User: The target is an EfeO-type cupredoxin-like domain-containing protein from unclassified Nitrospirota: MTVGLSRLAALLVLAVVHGCSTMPETTGTGTVLHVAIHDHVSPDMLIAHLGDEIRWQNVSEKTIRIGLLGSRAYDHVSCQHGFSWLGHLRDFATIDPGDYVSLCFSHTGIVRYNVWLDADDLRGSMSPTASIKIERAS

The starting design is an 84-residue minibinder: QSFLEELQKDPDKFKSYIKDIIYIKIQQGELDISEEDAEKLLENPEFLQKFAQKMQEYFDKGGSQEEKAKAIIKFIQEYHQQQQ

Here is the predicted structure of the unmutated complex.
């Protein structure tokens, strides 16, 4: 048996590279909009354009979570960082202290989400619902 | 590649992932399950196995992420109701 490692490595590479076949790599505008999270979400309402990168930055000392509310907008993302598990886009992410996660949305609409300011205390740490309005550039 | 294989290989990591889904959706009002009952589901090996099977089914089908999320929420809610 030829070392099956090369076939497993190829499958792993394909799964890593192509596991998210619904997420095109390069439709961003080059604009990055920042949402900072310490003891609250700032800003908690953001206006973005199609293809802008929304970057949620954890500026606290705790591990936090972000969870998107059911929205068709996240079916149409053109970039992601931190929103993938086992090759699938998920609608929540964990953000370690000093780290960030991001999405680029490629469909207009309103994306709503919550942040849990302490990932170990989901009961008491959920922020108020925040929003991003994604518009066409005009 | 298999969610069933992940459950077998690292059950605590898989259970932590499912816990995150369930508690997030309870807090967002998308699941109607008490936190006590949610903990019972997470300790139920049959639930975890069926959850992994359901996730694998949706992975294999492809399709809309929104519809997959709704289907997973519906599966969790219906499983809980069968346990009542």
């Amino acid at each position: 048996m030829t070392v099956g490692l090369s076939r497993l490595a190829a499958l792993l590479v394909l799964a890593v590279v192509h596991g998210c076949s619904t997420m095109p790599e390069t439709t961003g505008t080059g604009t990055v909009l920042h949402v900072a999270i310490h003891d609250h979400v700032s800003p908690d309402m953001l206006i973005a354009h199609l293809g802008d990168e929304i970057r949620w930055q954890n500026v606290s000392e705790k591990t936090i979570r972000i969870g998107l509310l059911g929205s068709r907008a996240y079916d149409h993302v053109s970039c992601q960082h931190g929103f993938s598990w086992l090759g699938h886009l998920r609608d929540f992410a964990t953000i370690d202290p000093g780290d960030y996660v991001s999405l680029c949305f490629s469909h207009t609409g309103i994306v709503r989400y919550n942040v849990w300011l302490d990932a170990d205390d989901l009961r008491g740490s959920m922020s108020p619902t925040a929003s991003i309005k994604i518009e066409r550039a005009s | 590649q298999s969610f069933l294989e992940e459950l077998q290989k690292d059950p605590d990591k898989f259970k932590s992932y499912i816990k995150d889904i369930i508690y997030i959706k309870i807090q967002q009002g998308e699941l109607d399950i008490s936190e006590e009952d949610a903990e019972k589901l997470l300790e139920n090996p049959e639930f975890l196995q069926k959850f992994a099977q359901k996730m694998q089914e949706y992975f294999d089908k492809g399709g809309s992420q929104e519809e997959k999320a709704k289907a997973i929420i519906k599966f969790i809610q219906e499983y809980h109701q069968q346990q009542q």

Where do they meet?

Reply: The binder's second helix lies across target strand residues Arg65, Phe92 and Trp116. Other helices reach target loops at Trp85 and Arg123, and the helical stretch around Asp75. Every structure and outcome here is computed by structure prediction, not measured in an assay.

User: The starting design is the current lead. The first trial makes Lys25Glu and Glu35Lys, at residues that form salt bridges with target Asp91 and Arg123, respectively. This would impair recognition. True?

Reply: True, predicted recognition is severely impaired, and no reliable pose emerges. Each reversal probably brings like charges together, though either could be responsible.

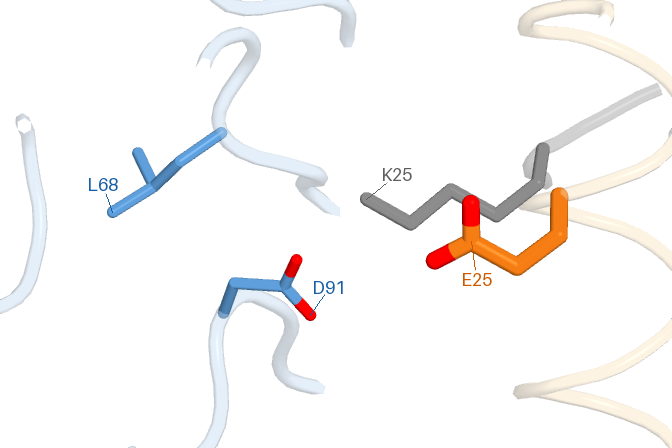
Lys25Glu near target Leu68 and Asp91, with the old side chain gray, the new one orange and target residues blue. Here and below, any dashes link polar atoms that lie close in one sampled model; a bond that most other predictions lack is treated as absent in the text.

User: Next come Asp20Tyr and Phe59Gln. Asp20 pairs with target Arg65 and touches Phe92; Phe59 rests against target His88. With only these differences, would binding remain the same?

Reply: No, predicted binding falls sharply, leaving the placement uncertain. Losing the charge pair, the aromatic contact or both may explain it.

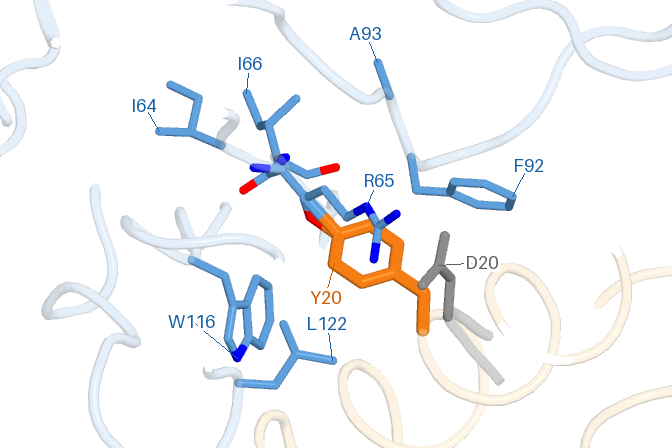
Asp20Tyr with target Arg65, Phe92 and Trp116.

User: Take Phe59His with Gln65His. Phe59 meets target His88; Gln65 touches target Tyr74, Asp75 and Leu89. Does this variant hold on as well?

Reply: Yes, about as well in the model, so the lead stays. His59 keeps a ring against target His88 and adds a hydrogen bond. His65 retains the bond from its backbone to target Asp75, which may explain the tolerance.

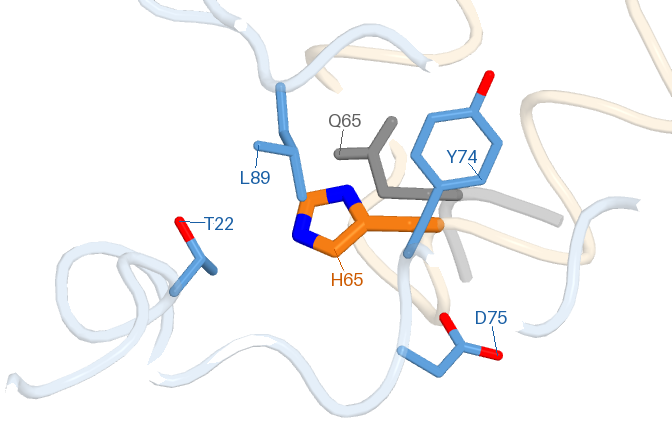
Gln65His with target Tyr74, Asp75 and Leu89.

User: Summarise the consequence of Gln27Leu with Gln28Ala. Both glutamines touch target Trp116; Gln28 also contacts target Leu69 and hydrogen-bonds to Asn114 and the Gly67 backbone.

Reply: Greatly reduced predicted binding, without a dependable pose. Neither replacement side chain can hydrogen-bond, so losing Gln28's anchoring is a plausible cause.

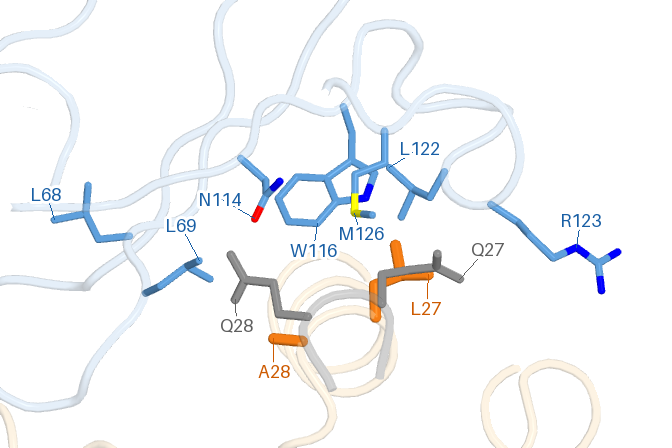
Gln27Leu and Gln28Ala near target Leu69, Asn114 and Trp116.

User: Do Gln28Gly and Glu66Arg together gain affinity? Gln28 makes those hydrogen bonds, while Glu66 touches target Ser71 and Arg72, close to the like charge of Asp75.

Reply: No, predicted affinity drops steeply, and the model cannot settle on a complex. Glycine removes the amide and tends to destabilise helices, while arginine might repel target Arg72.

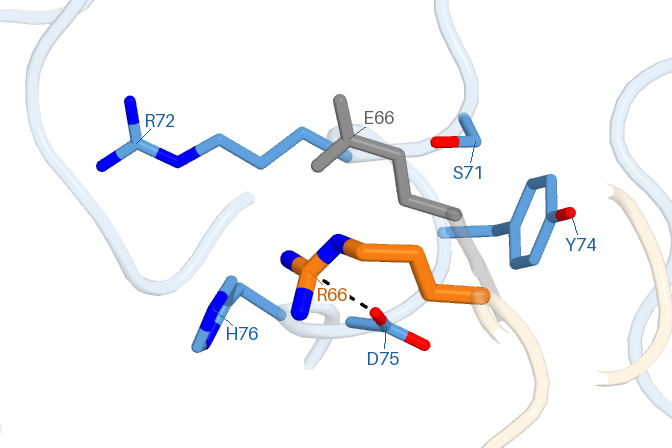
Glu66Arg with target Ser71, Arg72 and Asp75.

User: Ile24 sits against target Phe92 and Trp116, and Gln65 against target Tyr74, Asp75 and Leu89. Ile24Ala with Gln65Arg would impair recognition. True?

Reply: True, predicted recognition worsens. Ala24 reaches only target Trp116, while Arg65 on the binder keeps most of its predecessor's contacts. Alanine may be too small for this aromatic patch.

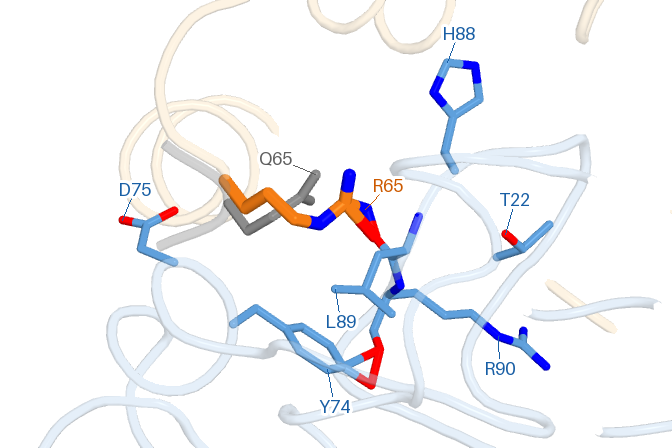
Gln65Arg with target Tyr74, Asp75 and Leu89.

User: Tyr17 leans on target Trp85 and Phe92, and Gln65 sits by target Asp75. Would binding stay the same with Tyr17Asp and Gln65Glu?

Reply: No, it is expected to decrease. Asp17 loses target Phe92, Glu65 loses target Leu89, and contacts around target Trp85 rearrange. An acid probably suits aromatic partners poorly, and Glu65 may repel target Asp75.

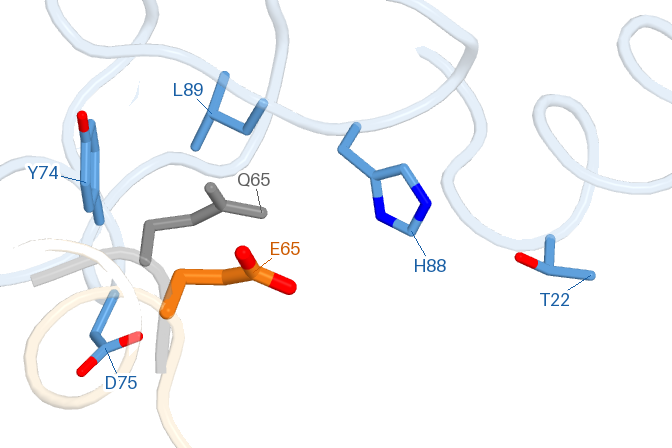
Gln65Glu with target Tyr74, Asp75 and Leu89.

User: With Gln27Tyr and Gln28Ile replacing the glutamines on target Trp116, does the binder hold on as well?

Reply: No, the modelled hold is weaker. Tyr27 shifts to target Leu122 and Arg123. Ile28 still touches target Leu69 and Trp116 but loses both hydrogen bonds, suggesting that nonpolar contact cannot replace them.

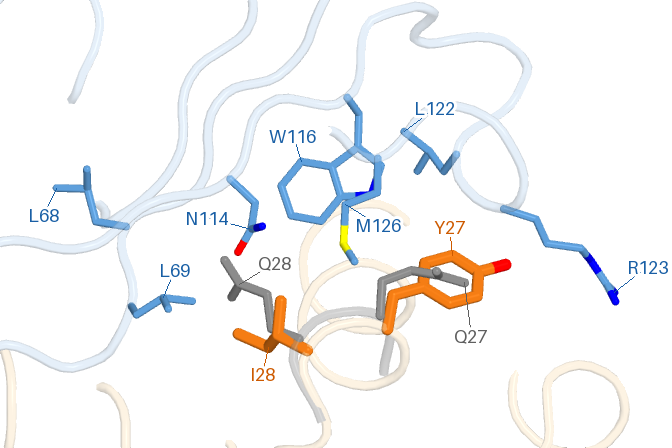
Gln27Tyr and Gln28Ile near target Leu69, Trp116, Leu122 and Arg123.

User: Summarise Glu6Asp with Gln27Glu. Glu6 touches target Leu86, and Gln27 touches target Trp116.

Reply: Much weaker predicted binding, with no trustworthy pose. A charge beside the tryptophan may be costly, but the contacts do not clearly explain so large a loss.

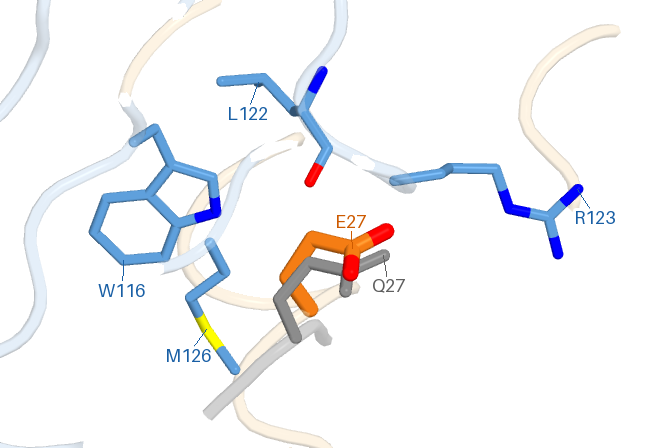
Gln27Glu with target Trp116, Leu122 and Arg123.

User: Tyr23 grazes target Leu122, and Lys25 pairs with target Asp91. Do Tyr23Phe and Lys25Leu gain affinity?

Reply: No, computed affinity falls heavily, and the pose becomes uncertain. Both trials removing Lys25 fare badly, which suggests its salt bridge matters, although neither isolates it.

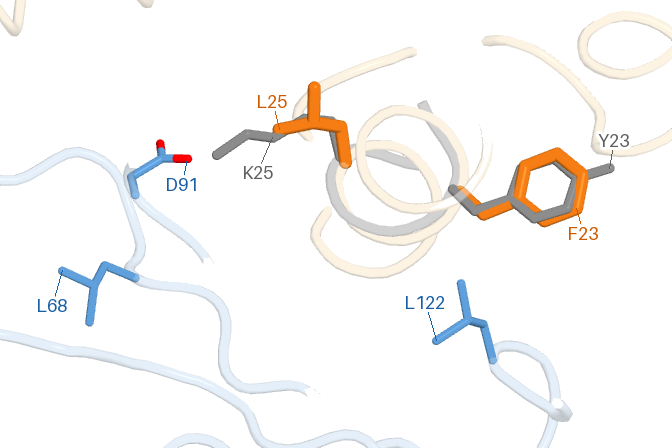
Lys25Leu and Tyr23Phe laid onto the earlier design's pose, near target Asp91 and Leu122.

User: Glu35 pairs with target Arg123, and Ala69 brushes target Tyr74. Glu35Asp with Ala69Thr would impair recognition. True?

Reply: Not true; predicted recognition improves, and both changes enter the current lead. Asp35 keeps the salt bridge, and Thr69 brushes target Asp91. Ile24 gains target Arg65, while Gln27 hydrogen-bonds to target Trp116 and the Leu122 backbone. The second helix may sit better, but neither change can be credited alone.

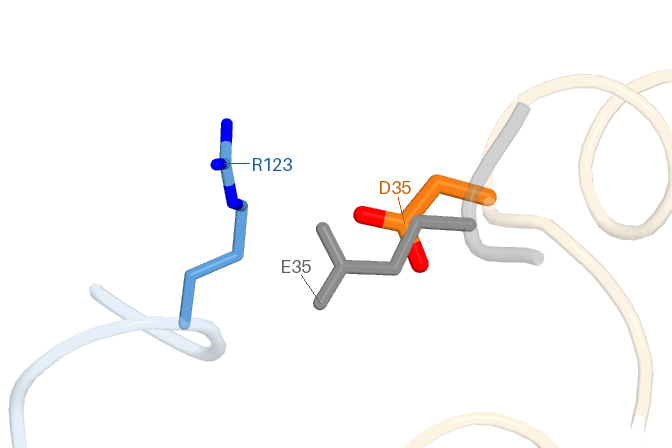
Glu35Asp with target Arg123.

User: Asp20 pairs with target Arg65 and touches Phe92. If Asp20Glu were the only difference from the current lead, would binding remain the same?

Reply: No, it is predicted to increase, so Glu20 is carried forward. Both contacts persist, and Gln27 switches its hydrogen bond from the backbone of target Leu122 to that of Gly124. The longer acid may reach the arginine more comfortably.

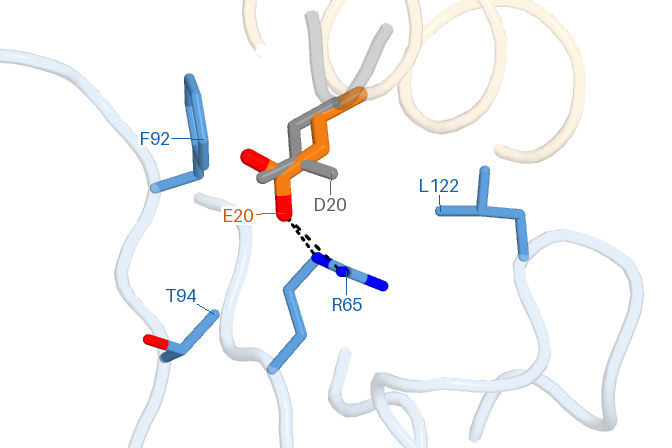
Asp20Glu with target Arg65 and Phe92.

User: Glu30, in a binder loop, skims target Leu69 and Gly70. Does Glu30Asp hold on as well?

Reply: Yes, about as well in the prediction, and the lead stays. Asp30 makes no lasting contact, suggesting this position contributes little.

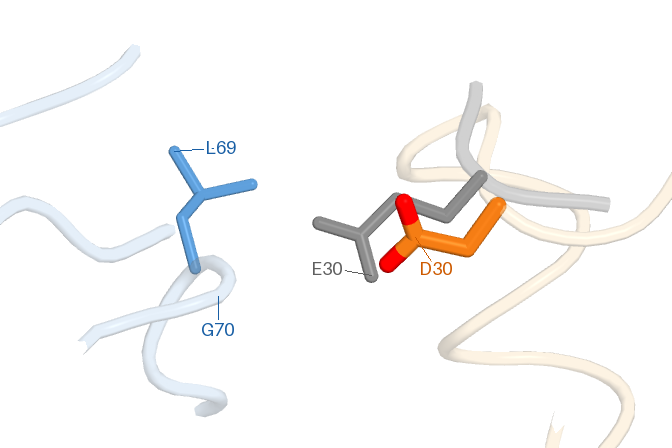
Glu30Asp near target Leu69 and Gly70.

User: Summarise Ile21Leu with Gln65Asn. Ile21 rests on target Phe92. Gln65 now touches target Tyr74 and hydrogen-bonds to Asp75 and the Leu89 backbone.

Reply: Enhanced predicted binding, and both changes join the current lead. Leu21 stays on target Phe92; Asn65 keeps target Tyr74 and Asp75 but loses the Leu89 bond. Leucine may fit better, though the contacts leave the gain unexplained.

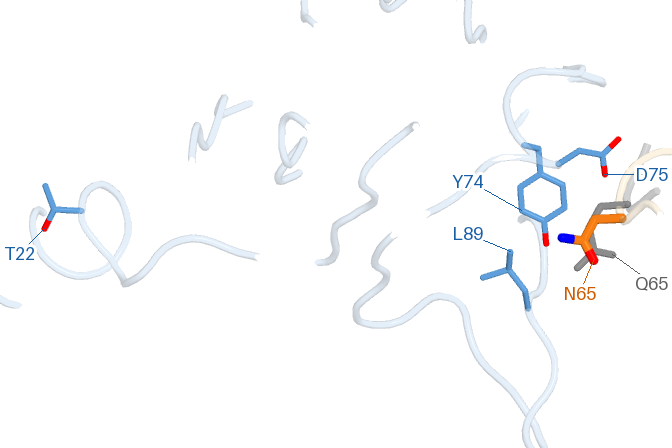
Gln65Asn with target Tyr74, Asp75 and Leu89.

User: Lys13 scarcely reaches target Trp85, and Lys19 lies against target Leu122. Do Lys13Trp and Lys19Met gain affinity?

Reply: No, predicted affinity is far lower. Trp13 does settle against target Trp85, but Met19 loses its partner. Phe3, Ile24 and Gln27 also lose their links to target His88, Arg65 and Gly124, respectively. The bulky ring may displace the binder.

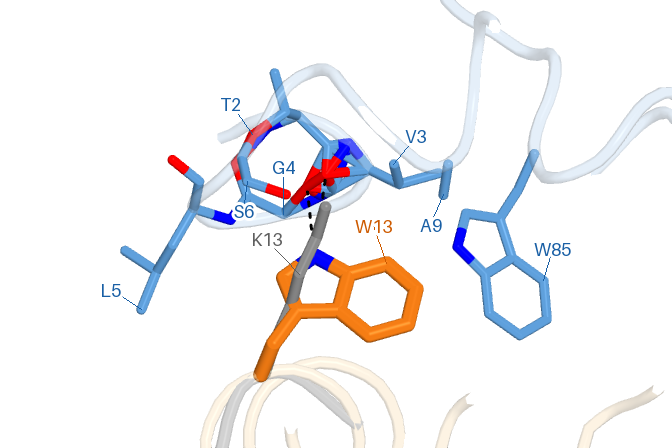
Lys13Trp near target Trp85, with the old binder laid onto the new pose.

User: Glu30 lightly contacts target Leu69 and Gly70. Glu30Leu would impair recognition. True?

Reply: Not true; predicted recognition stays about steady, and the lead is unchanged. Leu30 only grazes target Leu69, probably too lightly to profit from being hydrophobic.

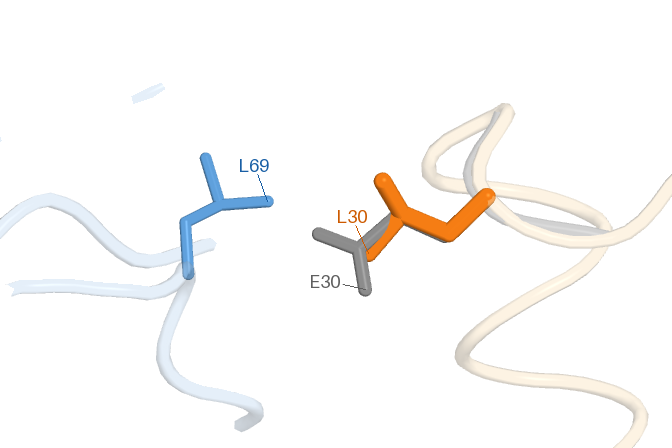
Glu30Leu near target Leu69, with the old binder laid onto the new pose.

User: Asp35 forms a salt bridge with target Arg123. With Asp35Ser alone, would binding remain the same?

Reply: Yes, predicted binding is roughly unchanged, so the lead keeps Asp35. Ser35 hardly touches the arginine, so this bridge seems dispensable, perhaps because binder Glu39 also pairs with target Arg123.

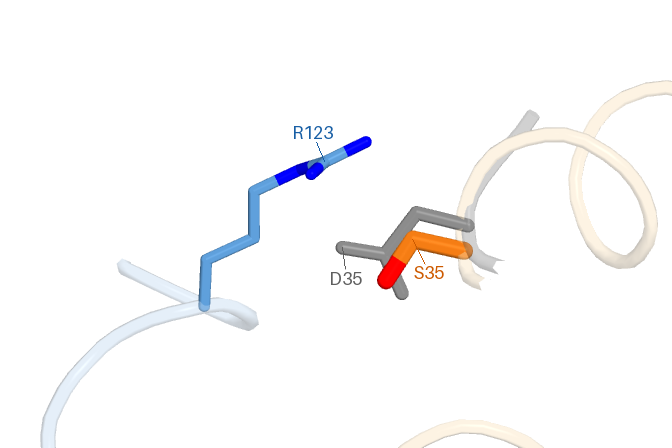
Asp35Ser with target Arg123.

User: Which design is best overall?

Reply: The one carrying Asp20Glu, Ile21Leu, Glu35Asp, Gln65Asn and Ala69Thr, which has a confidently modelled interface and far better predicted binding than the start: QSFLEELQKDPDKFKSYIKELIYIKIQQGELDISDEDAEKLLENPEFLQKFAQKMQEYFDKGGSNEEKTKAIIKFIQEYHQQQQ

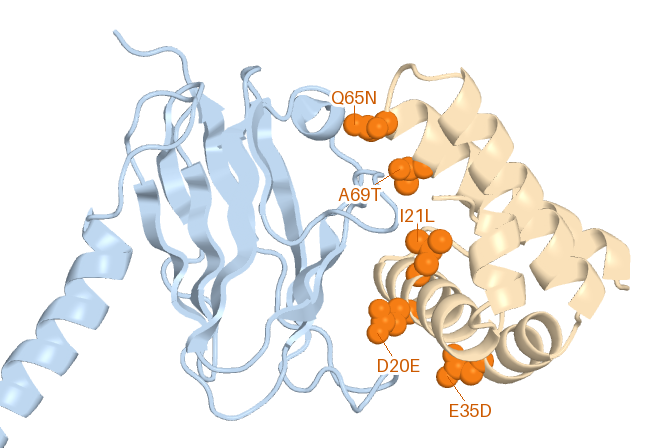
The final complex, target pale blue and binder pale orange, with side chains that differ from the start as orange spheres.

User: What does this target want from a binder?

Reply: The predictions favor a second helix combining nonpolar packing with well-placed polar groups. Binder Tyr17, Leu21 and Ile24 cover the target's aromatic Trp85, Phe92 and Trp116. Binder position 20 suits an acid facing target Arg65, with glutamate preferred to aspartate, and position 25 suits lysine facing target Asp91. Glutamines at binder positions 27 and 28 supply hydrogen bonds to target Trp116, Asn114 and nearby backbone.

At the edges, binder position 59 accepts phenylalanine or histidine against target His88, and position 65 accepts a neutral polar residue by target Asp75. Binder position 30 is permissive, and 35 tolerates serine.

The predictions argue against reversing the charge pairs, replacing the two glutamines, shrinking the side chains on the aromatic patch, or trading Lys13 and Lys19 for hydrophobic residues. These cautions come from paired changes, so each position's share remains an inference.